An asparagine sits on a loop of our target, offering hydrogen bonds right beside a hydrophobic patch of isoleucines and small strand residues. The target is the thiamine biosynthesis protein ThiS from Bacteroidales, and facing it is a helical minibinder of 80 residues. Every structure here is modelled, and every verdict on binding is a prediction, not a measurement.

Here is the target: MKVFLNHQEICVGSRVTLRDLLAGRSMTGDGTSVAVNNRIVDKEEWRETFLANGDKVTVIKSVGIK

And here is our starting binder: PSKRELARRAIREFADELRRRAPEKERMIRFLEGAAAYALETGRVREQREIIFDLLDSWGFSAARPGLERVLDVAEEALQ

Modelled complex:
């Protein structure tokens, strides 16, 4: 299936979670903030967030805030 | 205080003002605050600027735009 990562279309496998996408691109470290279809997804939710065809994934680097 | 310290203060004040005006948007405010802090700590502003503002517009959180533009500009200037 196809998803958009920071405005770039990429191909991913079926039944891929947000965590899977981020891990394959080395984006799972501290200081990563993510939104899927404009909804912010906290790190604790990444493994439970399945991607669908056409999903918009936004990833930025950030500094953790208490 | 150094330019970096002043910029960190500006980022905190920006986030605190948004928390007073729109406390229900805490996730969005933390997202913006973290992005501004990263820009200041690393000097990597332009790479993420368009991405951040596109999200801000998609959220309809226009109240945050003037402050966000200012703190990102201050962060960029502090590292020049």
């Amino acid at each position: 299936m196809k998803v958009f990562l920071n405005h770039q279309e990429i191909c991913v496998g079926s039944r891929v979670t947000l965590r899977d996408l981020l891990a394959g691109r080395s984006m799972t470290g501290d200081g990563t903030s993510v939104a899927v279809n404009n909804r912010i997804v906290d790190k604790e939710e990444w493994r439970e967030t399945f991607l669908a065809n056409g999903d918009k994934v936004t990833v930025i680097k950030s500094v953790g805030i208490k | 205080p150094s330019k970096r310290e002043l910029a960190r203060r500006a980022i905190r004040e920006f986030a605190d003002e948004l928390r007073r005006r729109a406390p229900e948007k805490e996730r969005m405010i933390r997202f913006l605050e973290g992005a501004a802090a990263y820009a200041l700590e690393t000097g990597r502003v332009r790479e993420q600027r368009e991405i951040i503002f596109d999200l801000l517009d998609s959220w309809g959180f226009s109240a945050a735009r003037p402050g966000l533009e200012r703190v990102l500009d201050v962060a960029e200037e502090a590292l020049q």

That asparagine is the target's N38, and the patch includes its I40 and I60. Edits are always in the binder, and we compare each mutant with the baseline, the best design so far.

We begin with G34->N and L55->V. The glycine, on helix 2, makes a backbone hydrogen bond with target V63; the leucine, on helix 3, rests against target A35 and N38. If these edits are made, predicted binding is comparable, so the baseline stays. N34 now hydrogen bonds to target S33 and touches I60, while V55 meets target T58. New contacts may simply offset old ones.

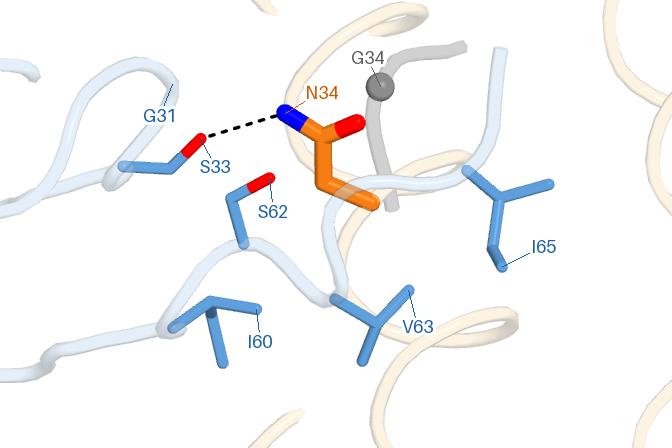
G34->N, with the old residue in gray, the new in orange, and target residues including S33, I60 and V63 in blue. Dashes in these pictures mark polar contacts in a single prediction; a bond that most other predictions lack is treated as absent in the text.

Next is W59->Y, on helix 3. The tryptophan hydrogen bonds to the backbone of target N38 and lies against N38 and I40. Predicted binding seems far weaker than for the baseline, and we keep tryptophan. The tyrosine still touches N38, but without the hydrogen bond or I40, and binder L55 and S58 lose N38 too. The hold on this loop probably loosens.

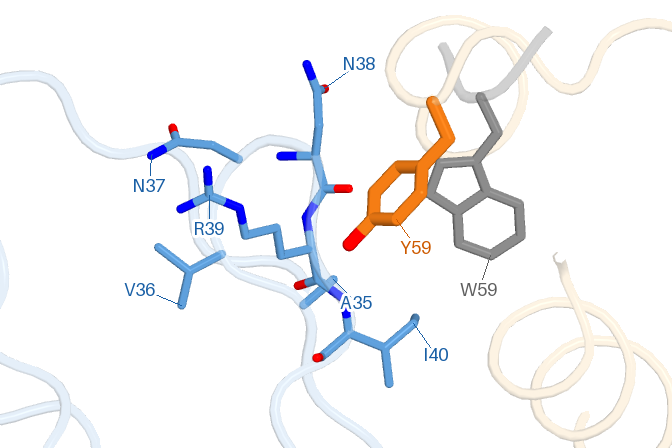
W59->Y beside target N38 and I40.

Now take R44->Q, at a helix 3 position with no lasting target contact. This edit improves computed affinity and enters the baseline. The glutamine makes no steady contact either, but binder D54 gains a salt bridge to target K56, so the benefit may be indirect.

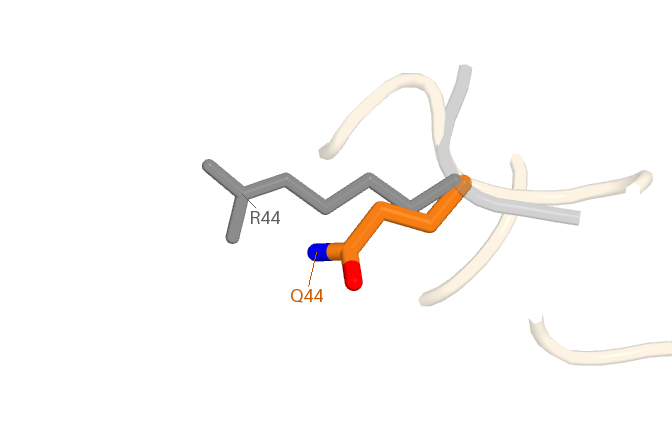
R44->Q, with the old binder laid onto the new pose and no target residue close enough to draw.

What about F31->H? This helix 2 phenylalanine nestles among target S33, V34, A35, I40, T58 and I60. With histidine, binding is expected to be poorer, and we leave it behind. The histidine hydrogen bonds to S33 but loses V34, A35, T58 and I60, and the binder shifts. A smaller, polar ring probably suits this greasy patch less well.

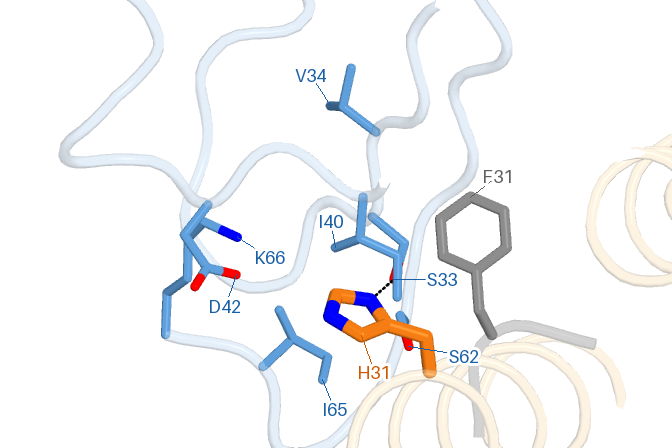
F31->H among target S33, I40 and I65.

The next mutant pairs M28->Q with W59->Y. The methionine, on helix 2, grazes target I40; the tryptophan leans on I40 and bonds to the N38 backbone. Modelled binding seems stronger than for the baseline, so both edits carry forward. Q28 still only grazes I40, but this time the tyrosine keeps the backbone hydrogen bond. Its setting now includes both Q28 and Q44, and either might help it sit differently, so we cannot credit a single edit.

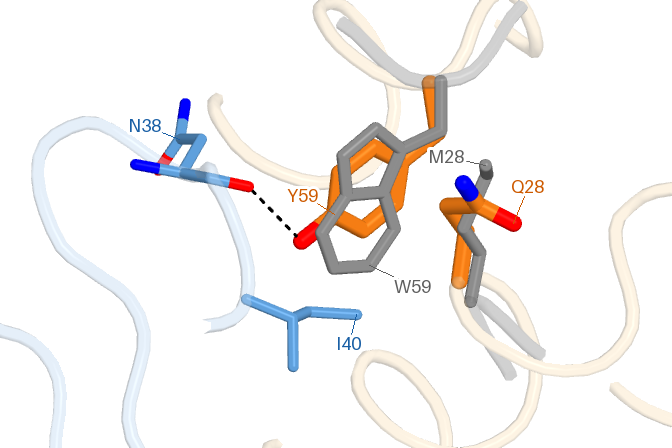
M28->Q and W59->Y near target N38 and I40.

Then comes Y59->K, replacing the ring that touches and bonds to target N38. Lysine leaves predicted affinity severely compromised, and tyrosine stays. No reliable bound arrangement emerges, so we can only suspect that a flexible, charged chain is a poor substitute for the ring.

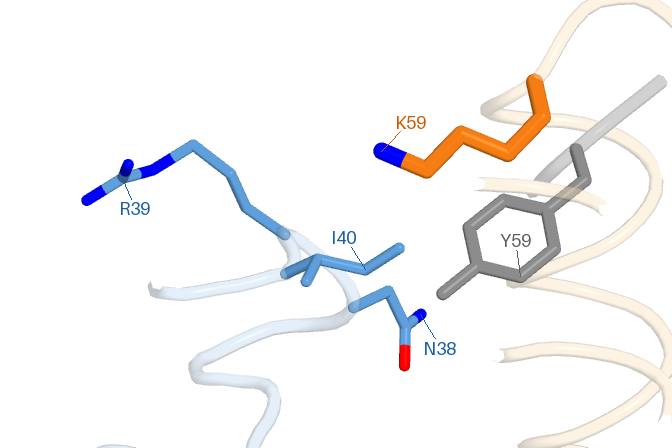
Y59->K with target N38, R39 and I40.

R30->E reverses a charge on helix 2, where the arginine has no regular partner on the target. With this edit, computed binding is likely to be comparable, and the baseline holds. The glutamate finds no partner either, which may explain the indifference.

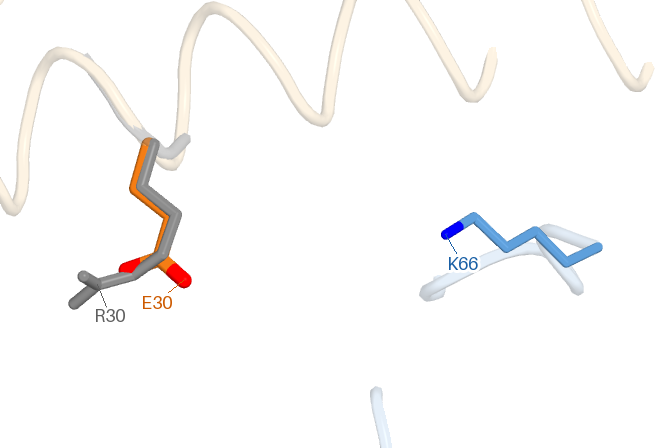
R30->E near target K66.

Consider R27->D together with R30->Y. R27, also on helix 2, lies against target I40 and forms a salt bridge with D42, while R30 is unengaged. Predicted binding strength falls far below the baseline, and we take neither edit. Y30 reaches target I65, but D27 only brushes I40 and the salt bridge is gone. Putting an acid near target D42 is the likely problem, though the pair doesn't isolate it.

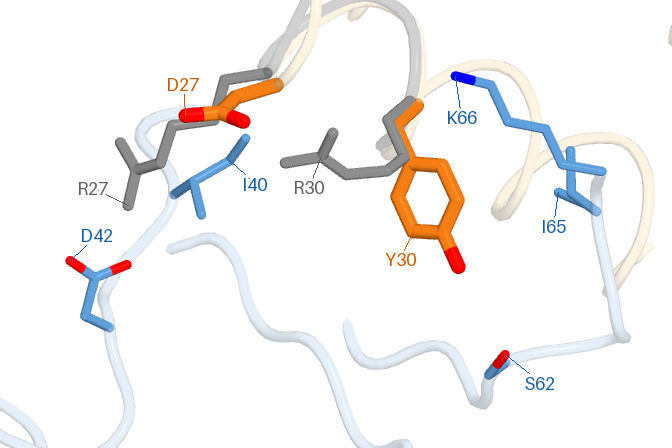
R27->D and R30->Y with target I40, D42 and I65.

We turn to R12->E and E47->L. The arginine, on helix 1, has no steady contact; the glutamate, on helix 3, touches target H7. Together the edits conserve modelled affinity, and the baseline is unchanged. E12 remains free and L47 still touches H7, so the interface presumably notices little.

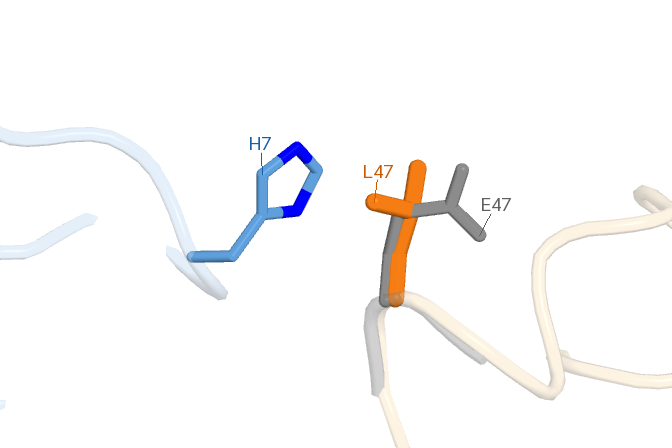
E47->L beside target H7.

Back at the tyrosine that holds target N38 by packing and a backbone hydrogen bond, we try Y59->H. If this edit is made, predicted binding is poorer, so we set it aside. Histidine hardly reaches N38, and binder S58 loses its own hydrogen bond there. The smaller ring may be too short for the gap.

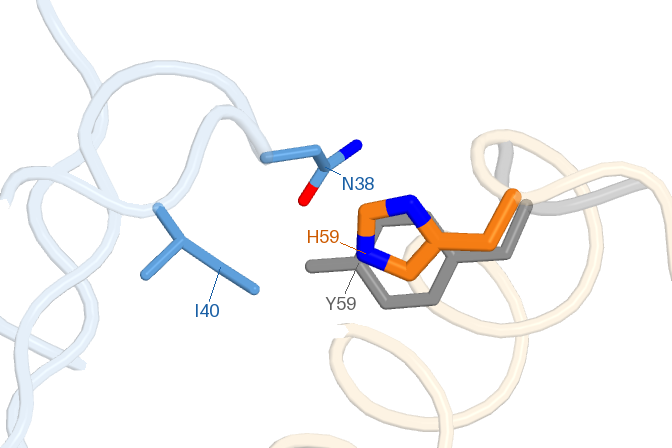
Y59->H next to target N38 and I40.

Now A36->I and Q48->W arrive together. The alanine, on helix 2, makes no stable contact, and the glutamine, on helix 3, just skims target N6 and H7. Computed binding strength seems higher, and this mutant becomes the baseline. I36 stays off the interface, while W48 settles against target N6, T58 and I60. The broad ring plausibly covers surface that glutamine left open, although neither edit is tested alone.

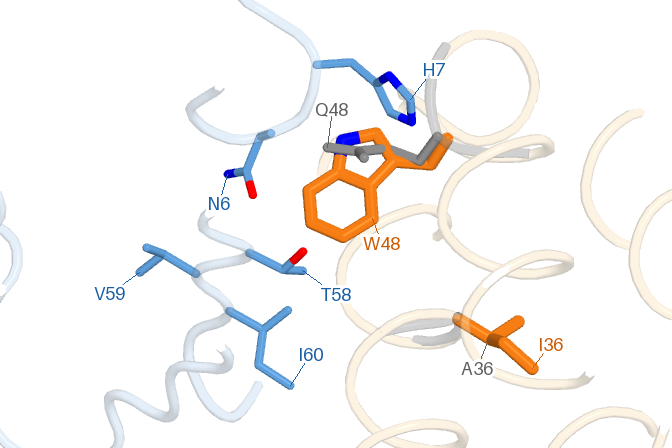
A36->I and Q48->W with target N6, T58 and I60.

Further along helix 3 are D54->E and L55->S. The aspartate hydrogen bonds to target N38 and pairs with K56; the leucine presses on N38. These edits compromise predicted affinity and are dropped. E54 keeps the salt bridge and S55 hydrogen bonds to N38, but binder positions 54 and 58 lose their bonds to it. One reading is that a new polar contact cannot replace the leucine's packing and the arrangement around it.

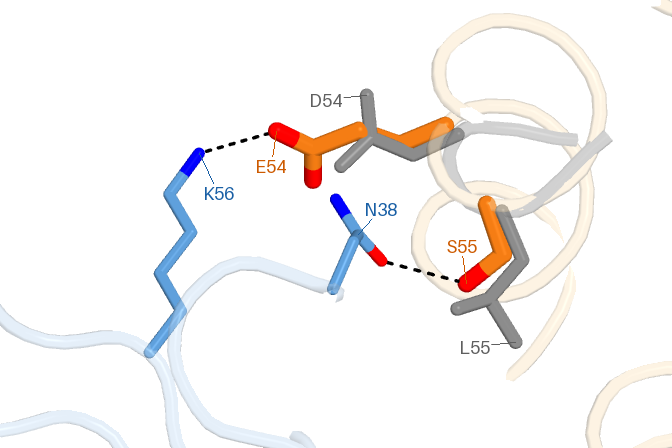
D54->E and L55->S facing target N38 and K56.

E50->F changes a helix 3 glutamate that has no persistent target contact. With phenylalanine, binding is expected to be comparable, and the baseline stands. The ring finds no steady contact either, so its hydrophobic surface apparently goes unused.

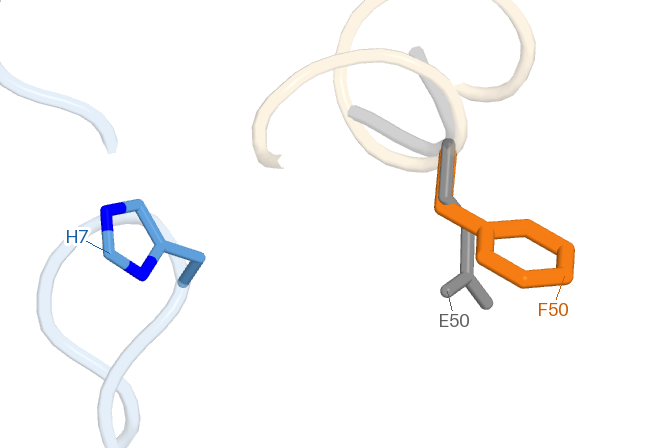
E50->F near target H7.

At the same unengaged glutamate, we try E50->K. Predicted binding seems level with the baseline, which we keep. Lysine also lacks a partner, suggesting that charge matters little here.

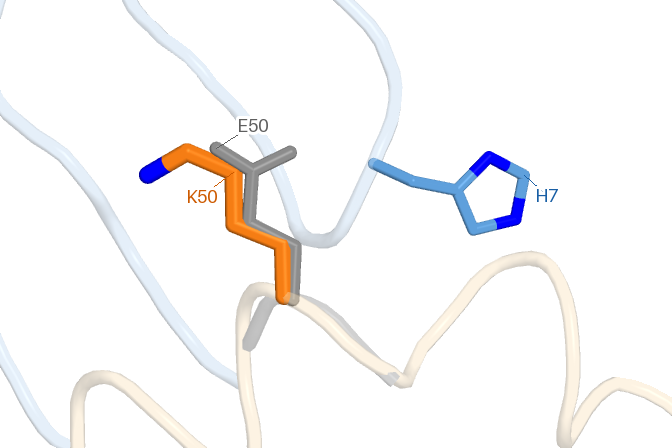
E50->K near target H7.

Next, F31->I comes with I51->V. The phenylalanine fills the patch around target A35, I40 and I60, and the isoleucine, on helix 3, touches target N6 and H7. The pair gives a badly compromised computed affinity and is discarded. There is no trustworthy pose to inspect, but both side chains shrink, so lost packing is a reasonable guess.

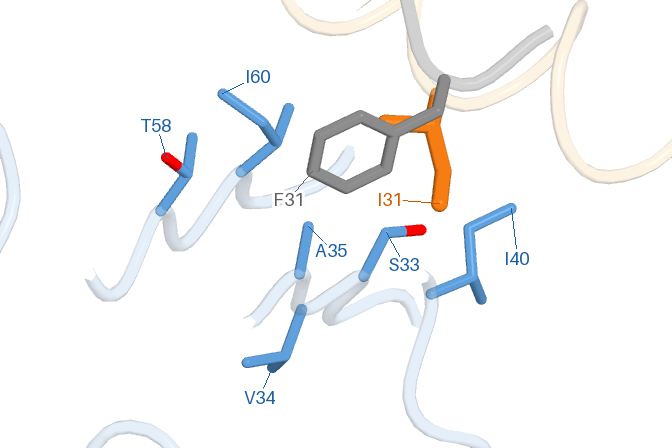
F31->I amid target A35, I40 and I60.

Now combine E50->K with D54->G. E50 has no steady partner, whereas D54 bonds to target N38 and K56. If both edits are made, modelled binding is comparable, and we stay with the baseline. K50 remains free, and G54 scarcely meets N38. The aspartate's hydrogen bond and salt bridge therefore look dispensable in this setting.

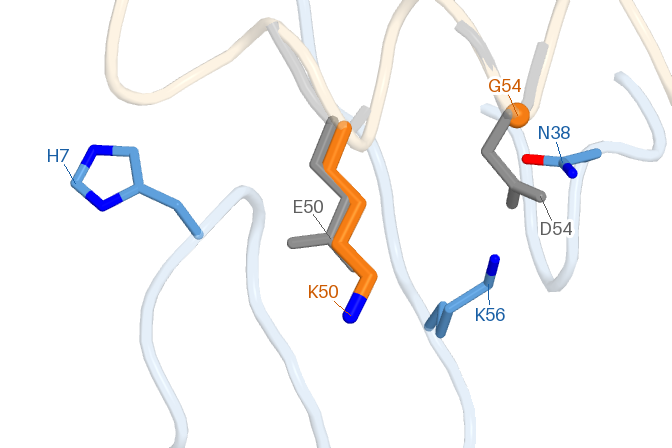
E50->K and D54->G with target H7, N38 and K56.

Take F31->S with I51->V, replacing the ring on the target's hydrophobic patch and the isoleucine against target N6 and H7. Predicted binding seems far weaker than for the baseline, and neither edit is kept. The binder cannot be placed with confidence. Losing the ring would fit every substitution at position 31, though the valine may contribute.

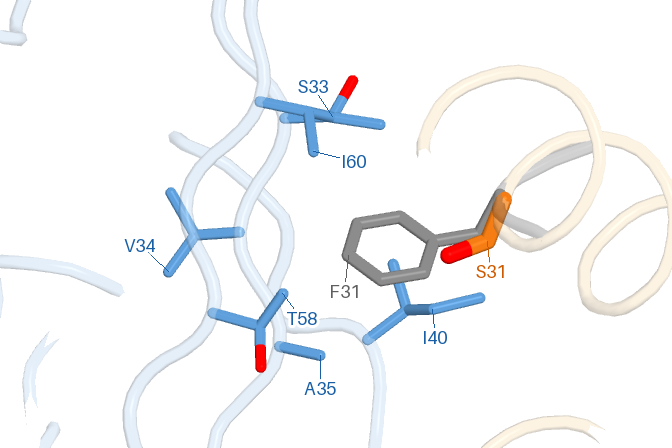
F31->S, laid onto the earlier design's pose, with target A35, I40 and I60.

Our best design, then, carries M28->Q, A36->I, R44->Q, Q48->W and W59->Y. It is predicted to bind far better than the start, with a confidently modelled interface.

Here is its sequence: PSKRELARRAIREFADELRRRAPEKERQIRFLEGAIAYALETGQVREWREIIFDLLDSYGFSAARPGLERVLDVAEEALQ

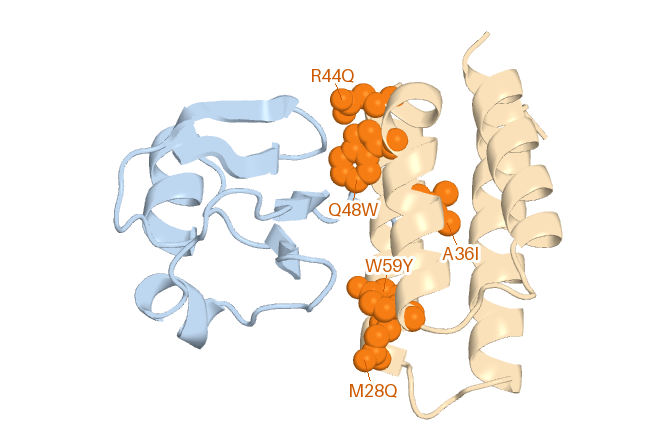
The final complex, with the target pale blue, the binder pale orange, and side chains that differ from the start as orange spheres.

So what does this target want? The predictions favor phenylalanine at binder position 31, on the patch around target A35, I40 and I60, and probably a broad ring at 48 against target N6, T58 and I60. They favor arginine at 27, opposite target D42. At 59, they favor a large aromatic that hydrogen bonds to the backbone of target N38, which tyrosine manages only in some settings, with binder L55 and S58 alongside. Binder Y38, E41 and I51 complete the interface, while positions 12, 30, 47, 50 and even 54 tolerate some change.

The predictions argue against histidine or lysine at 59 and smaller or polar residues at 31. On the evidence of paired edits, they also discourage an acid at 27 and serine at 55.